# Fitting a minibinder to a DUF4174 domain

How does a small protein grip a surface that is part oil and part charge? That was the problem posed by this DUF4174 domain-containing protein from Cytophagales. The site mixed tryptophan, methionine and proline, which favor burial, with charged and polar groups that need water or a partner.

Target sequence: MKGLLSLCFLLTVLTVNAQDLSTYQWQNRLLVILSYQENNPMIKKQLRELTSQQQALEERRLLTVVMTPEKYKLASEGKKWVAGSNYSSYQSGKVFEVLLIGLDGSIKQRESGIFTVGKLISIIDSMPMRQAEIRGY

Starting binder, 72 residues: DDEEYSVKKVIKFFKYMKRIFGLKNADKVIEAVKKASKNDEITKKELKKILKKEYHLSNKSADKWIFLFESD

A model of the two together, with the target as the first chain:
Amino acid sequence: MKGLLSLCFLLTVLTVNAQDLSTYQWQNRLLVILSYQENNPMIKKQLRELTSQQQALEERRLLTVVMTPEKYKLASEGKKWVAGSNYSSYQSGKVFEVLLIGLDGSIKQRESGIFTVGKLISIIDSMPMRQAEIRGY
Amino acid sequence: DDEEYSVKKVIKFFKYMKRIFGLKNADKVIEAVKKASKNDEITKKELKKILKKEYHLSNKSADKWIFLFESD
Repeated sequence: MKGLLSLCFLLTVLTVNAQDLSTYQWQNRLLVILSYQENNPMIKKQLRELTSQQQALEERRLLTVVMTPEKYKLASEGKKWVAGSNYSSYQSGKVFEVLLIGLDGSIKQRESGIFTVGKLISIIDSMPMRQAEIRGY
Repeated sequence: DDEEYSVKKVIKFFKYMKRIFGLKNADKVIEAVKKASKNDEITKKELKKILKKEYHLSNKSADKWIFLFESD
């Protein structure tokens, strides 16, 4: 009995690998869908909203990540769920939130509902580096 | 000019500038940033000094580069 409990603690420590969003700094802008439950219909609603302007969002280097407390996925790349998540580092106590994270890794905007695609494009296009990308620096 | 930046983040910025705009001498700037760093951080003052030297920038132009790094 005692050795089984020690083994369970070791296995728990070894299995925690949260997604480190800092790897996307100065690579992509991020849309982070934070949901307490993976079956929240607002997740699909946000993802569906993005499909109408998929090419425009790709031009702006936007990646979309879904996070629950237990797991995450790179939804814009069609990836499967992966265990582990930095959900607790980003959430503000709401059941559903969406964050826009800039190239510098900072949160530019937080919504408790979905972002419309028009709002996303407008915010990104106001950013100095996006304007430099269009113009040539 | 006492602000400090993560060297990792600064390196990522110059790699982005190289990738997106073809920024010349980005690798030379990255090496200068590493050399000037202290505890994996670089001051705004030192970063501006490197930028002004490598790209022959005015103080004003160097501040515009810092603004791009800080604002996006």

The binder met the target mainly through helix 1, helix 4 and its C-terminal tail. Each step made one substitution in the parent sequence, meaning the best binder so far. All structures and binding effects here were computed rather than measured, and may be mistaken.

## 1. K12P

We begin in helix 1, where K12 hydrogen-bonded to the backbone of target S22 and lay against target Q25 and W26. With proline there, the prediction was essentially unchanged, and the parent stayed. Proline kept only the W26 contact, suggesting that the lysine's hydrogen bond was dispensable.

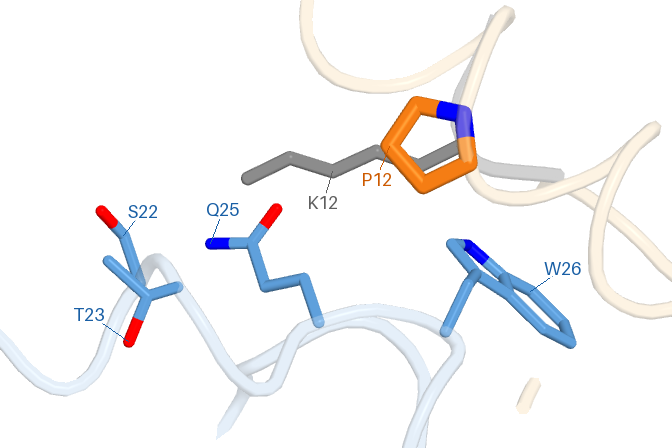
K12P near target S22, Q25 and W26, with the old side chain gray, the new one orange and target residues blue. Throughout, dashed lines are the polar contacts of just the one model drawn; only those that persist from model to model count as bonds in the text.

## 2. F13A

Next door, F13 rested on the target's W26 and M129. Alanine was strongly disfavored by the calculation, and no reliable binding arrangement emerged. Trimming the ring to a methyl group probably removed a central piece of hydrophobic packing.

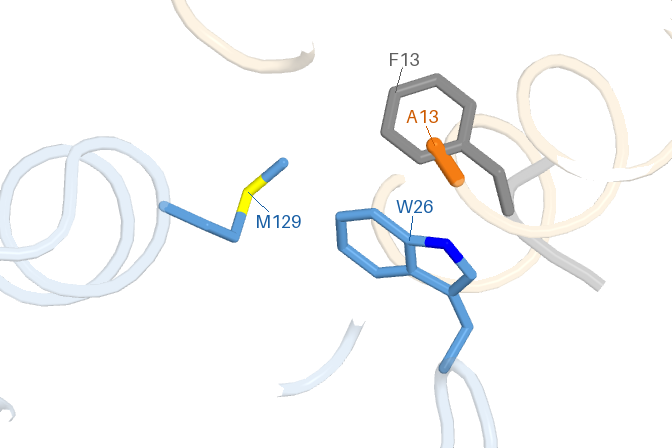
F13A beside target W26 and M129.

## 3. F69W

From helix 4, F69 also leaned on target W26. Tryptophan came out far behind in the prediction. The binder could not be placed with confidence, perhaps because the larger ring did not fit.

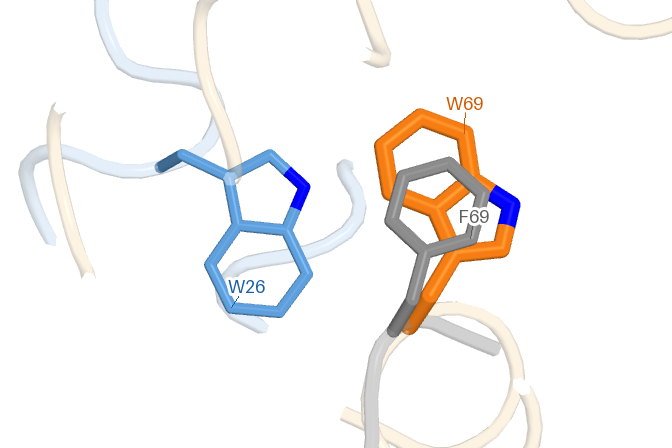
F69W beside target W26.

## 4. K12E

Back at K12, the lysine touching target S22, Q25 and W26 became glutamate. The calculation strongly disfavored this. Glutamate retained W26 and hydrogen-bonded to target Q27, while the contacts lost matched those lost with proline. Since proline was tolerated, the likelier culprit was the added negative charge.

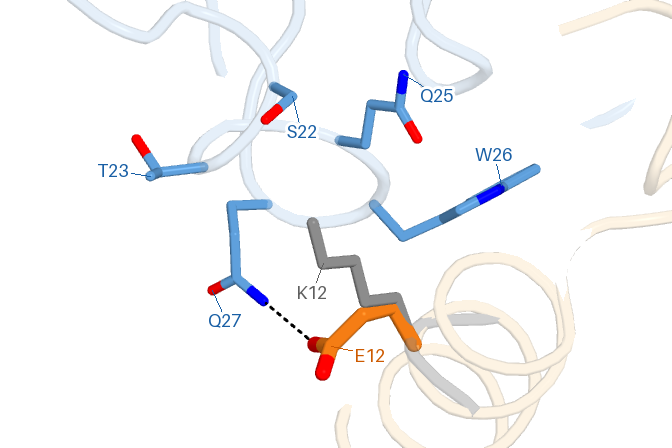
K12E near target S22, Q25, W26 and Q27.

## 5. R19Q

R19, in helix 1, hydrogen-bonded to the backbone of target W26 but sat near another positive charge, target R61. Glutamine left the prediction about level and was not adopted. It only grazed R61, so losing the hydrogen bond may have offset any relief from repulsion.

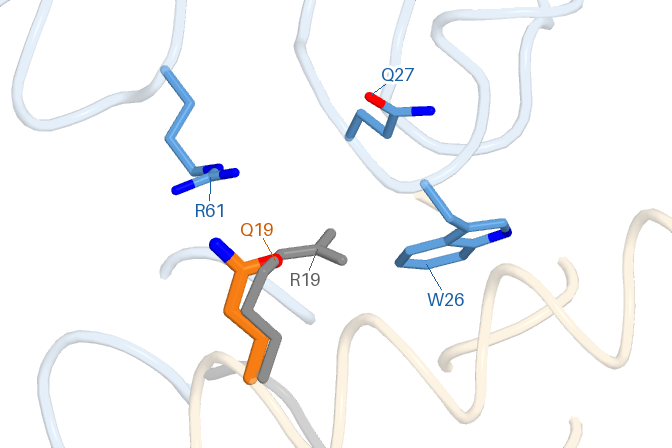
R19Q near target W26, Q27 and R61.

## 6. F13Y

What about adding a hydroxyl to F13, the ring against target W26 and M129? Tyrosine came out behind in the prediction. It kept both contacts, but binder D72 traded a hydrogen bond to the target's M129 backbone for one to L103. The hydroxyl may have been awkward to accommodate in this nonpolar spot.

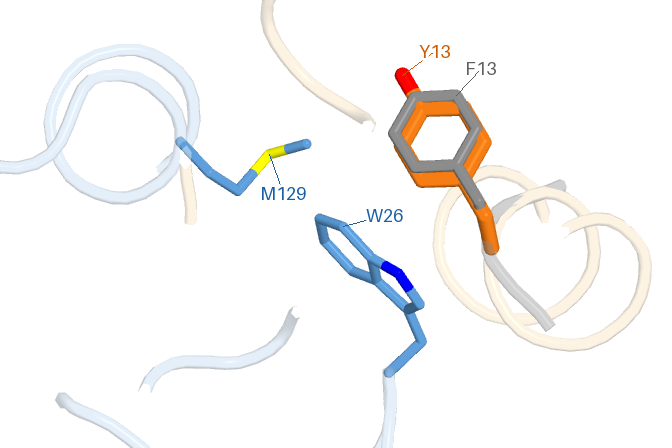
F13Y beside target W26 and M129.

## 7. F21W

At the end of helix 1, F21 touched target M129, A132, E133, G136 and Y137. Tryptophan was heavily disfavored by the calculation, leaving no trustworthy model of the complex. Space against this target helix was probably limited.

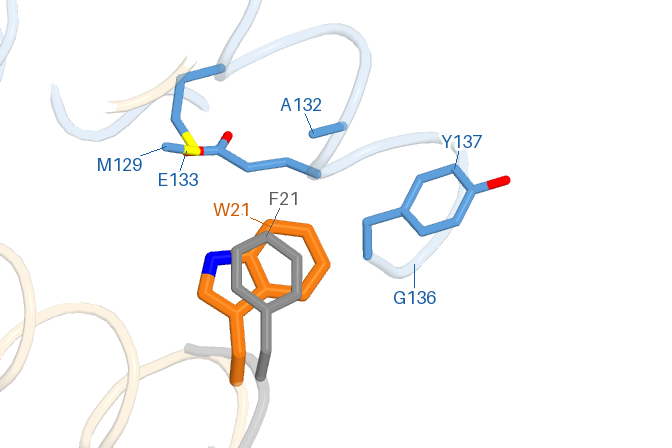
F21W near target M129, A132, E133, G136 and Y137.

## 8. K9S

Earlier in helix 1, K9 lay against target D104 and hydrogen-bonded to its backbone. Serine came out ahead in the prediction, and K9S entered the parent sequence. It hydrogen-bonded to target Q25 instead, while binder D72 gained contact with target W26 and binder L23 lost target Y137. A short polar group may have let the neighboring tail settle better.

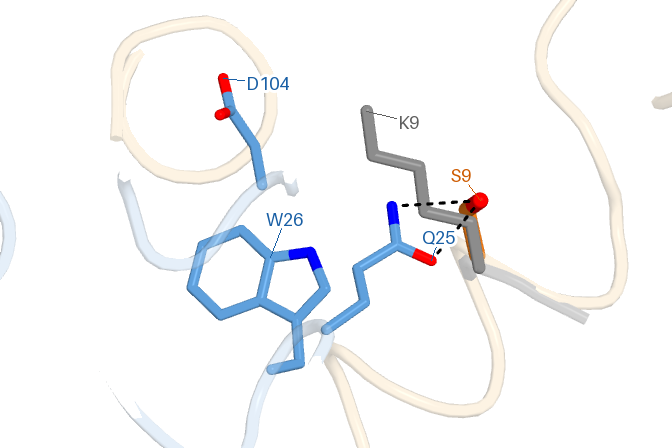
K9S near target Q25, W26 and D104.

## 9. S9R

Now S9, with its hydrogen bond to target Q25, became arginine. The variant fell far behind in the prediction. Arginine touched Q25 without that bond. Together with the lysine result, this suggested that long, positive side chains suited the position poorly, despite the acidic target D104 nearby.

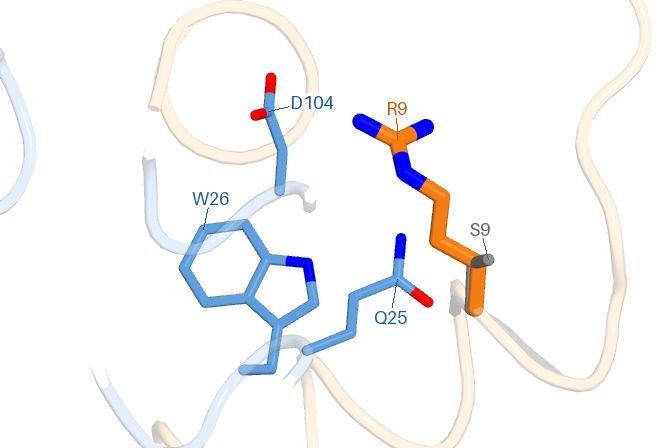
S9R near target Q25, W26 and D104.

## 10. S71F

In the tail, S71 made only glancing contact with target D104, K108 and P128. Phenylalanine made no appreciable difference to the calculation, so serine stayed. The ring skimmed the same residues, apparently finding nowhere to bury itself.

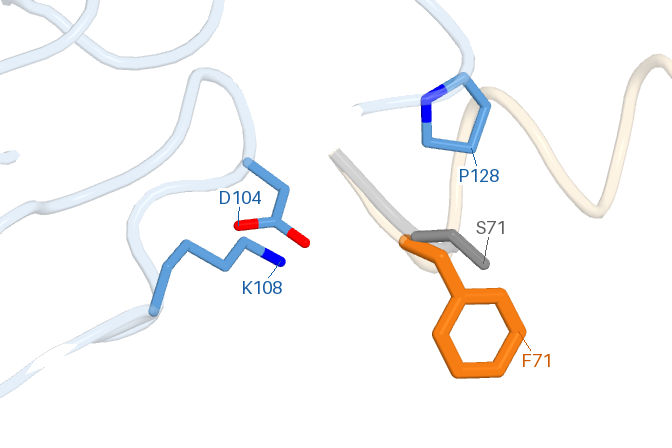
S71F near target D104, K108 and P128.

## 11. D72F

The binder's terminal residue, D72, touched target W26, P128 and M129. It made backbone-to-backbone hydrogen bonds with target L103 and D104, and another bond to the M129 backbone. Phenylalanine was strongly disfavored by the calculation, and no dependable complex was modelled. A bulky ring probably could not fit into this polar network.

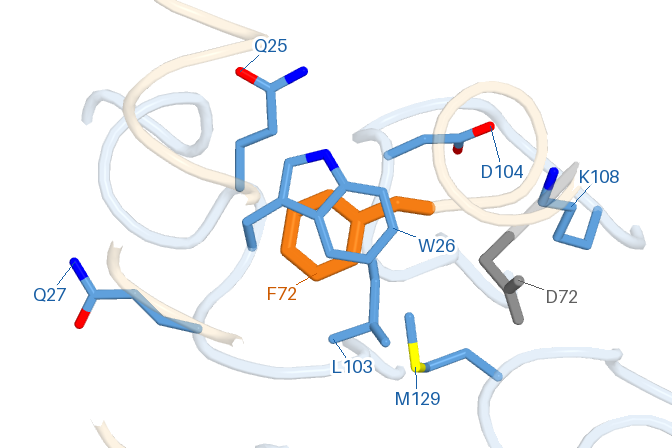
D72F laid onto the parent's pose, near target W26, L103, D104 and M129.

## 12. F69M

Here F69, the helix 4 ring on target W26, became methionine. This came out behind in the prediction. Methionine merely brushed target W26 and D104, while binder M17 lost target M129 and binder D72 lost W26. A flexible chain seemed a poor replacement for a flat aromatic face.

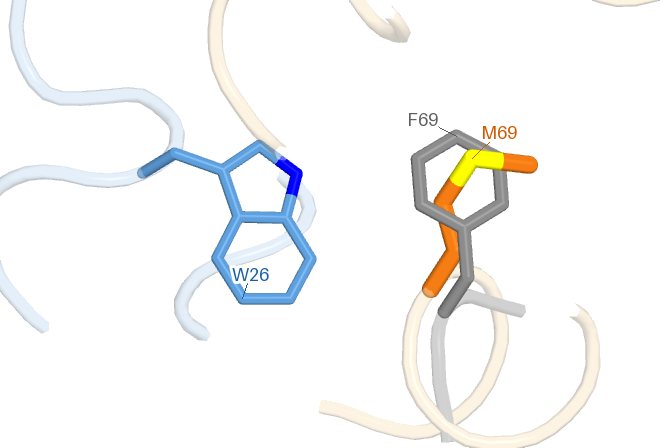
F69M beside target W26.

## 13. F69E

The same ring against target W26 was then replaced by glutamate. The calculation disfavored it by a wide margin. Contacts thinned as with methionine, and binder D72 also lost its hydrogen bond to the target's M129 backbone. Negative charge close to target D104 probably compounded the lost packing.

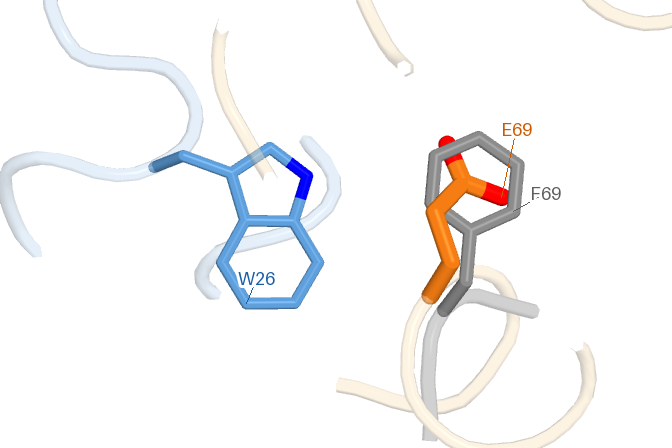
F69E beside target W26.

## 14. D72Y

Tyrosine next replaced D72, which was hydrogen-bonded to the target backbone at L103, D104 and M129. It came out far behind in the prediction, with no credible placement of the binder. A hydroxyl did not rescue the ring, suggesting a need for small size, negative charge or both.

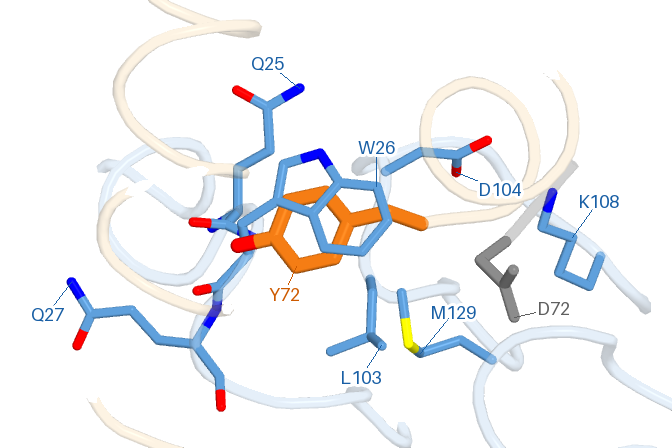
D72Y laid onto the parent's pose, near target W26, L103, D104 and M129.

## 15. E70R

E70, in helix 4, lay just within reach of target D104. Reversing its charge was disfavored by the calculation. Arginine formed no salt bridge with D104. Binder Y16 gained a hydrogen bond to target R61, while binder D72 shifted and lost its bond to the target's M129 backbone. These indirect changes offered no clear explanation.

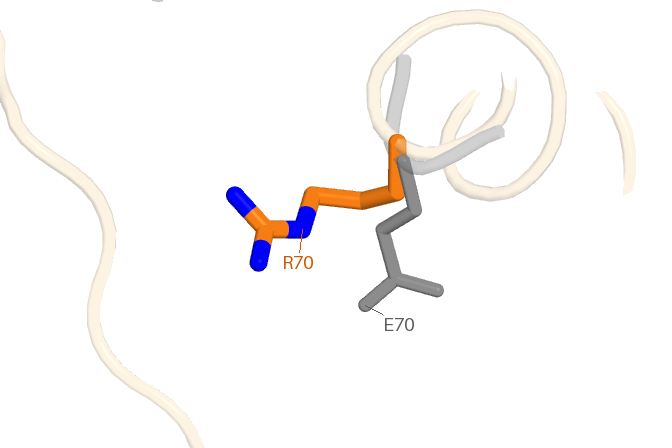
E70R, with no target residue close enough to be drawn.

## 16. F13L

We return to F13, set against target W26 and M129, this time with leucine. The prediction put it behind the parent. Leucine reached W26 but not M129, and binder F69 and D72 both lost W26. Hydrophobicity alone seemed insufficient, with the ring probably supporting its neighbors' packing too.

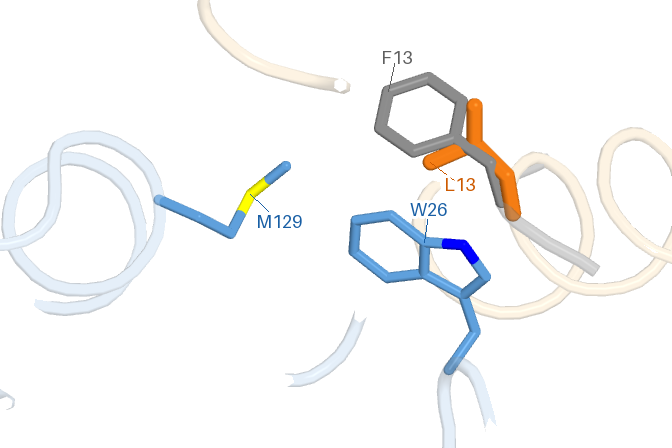
F13L beside target W26 and M129.

## 17. F21L

Leucine also replaced F21, which spanned target M129, A132, E133, G136 and Y137. The calculation favored it, and it was carried forward. Leucine kept A132, E133 and Y137. Binder I20 now reached target E133 and binder L23 regained Y137, although binder R19 lost its hydrogen bond to the target's W26 backbone. As the tryptophan result also suggested, less bulk probably allowed a closer fit.

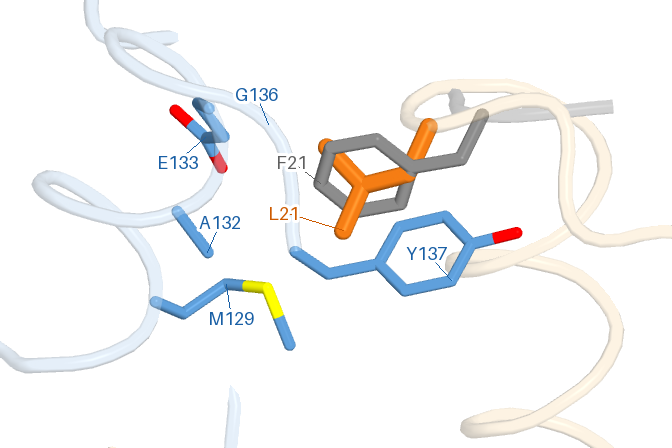
F21L near target M129, A132, E133, G136 and Y137.

## What the predictions favored

The best design combined K9S and F21L. It came out far ahead of the start in the prediction, with a confidently modelled interface.

Final binder: DDEEYSVKSVIKFFKYMKRILGLKNADKVIEAVKKASKNDEITKKELKKILKKEYHLSNKSADKWIFLFESD

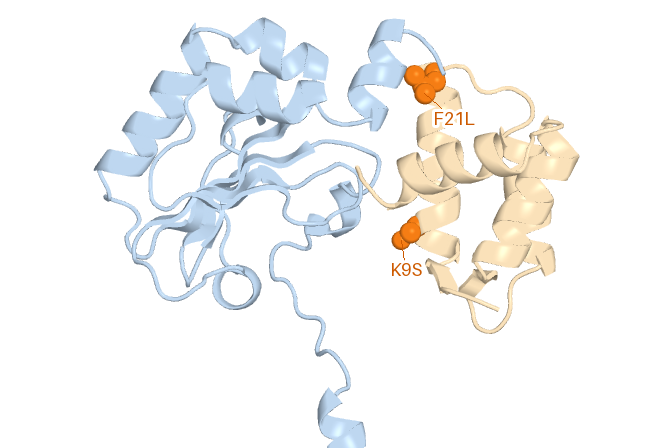
The final complex, with the target pale blue, the binder pale orange and the side chains that differ from the start as orange spheres.

So what did this target want? The predictions favored a hydrophobic center around its W26 and M129, with phenylalanine at binder positions 13 and 69. Every replacement tried there, whether smaller, larger or more polar, was disfavored. Binder Y16, M17, F67 and L68 extended that packing over the target's W26, P128 and M129, though they were never varied.

Around that center, the predictions favored compact side chains on the binder: serine at 9 to hydrogen-bond with target Q25, leucine at 21 against target A132, E133 and Y137, and aspartate at 72 tucked against the target backbone. Binder positions 19 and 71 each tolerated the one alternative tried. By these calculations, the things to avoid were glutamate at 12 or 69, arginine at 9 or 70, tryptophan at 21 or 69, and an aromatic ring at 72.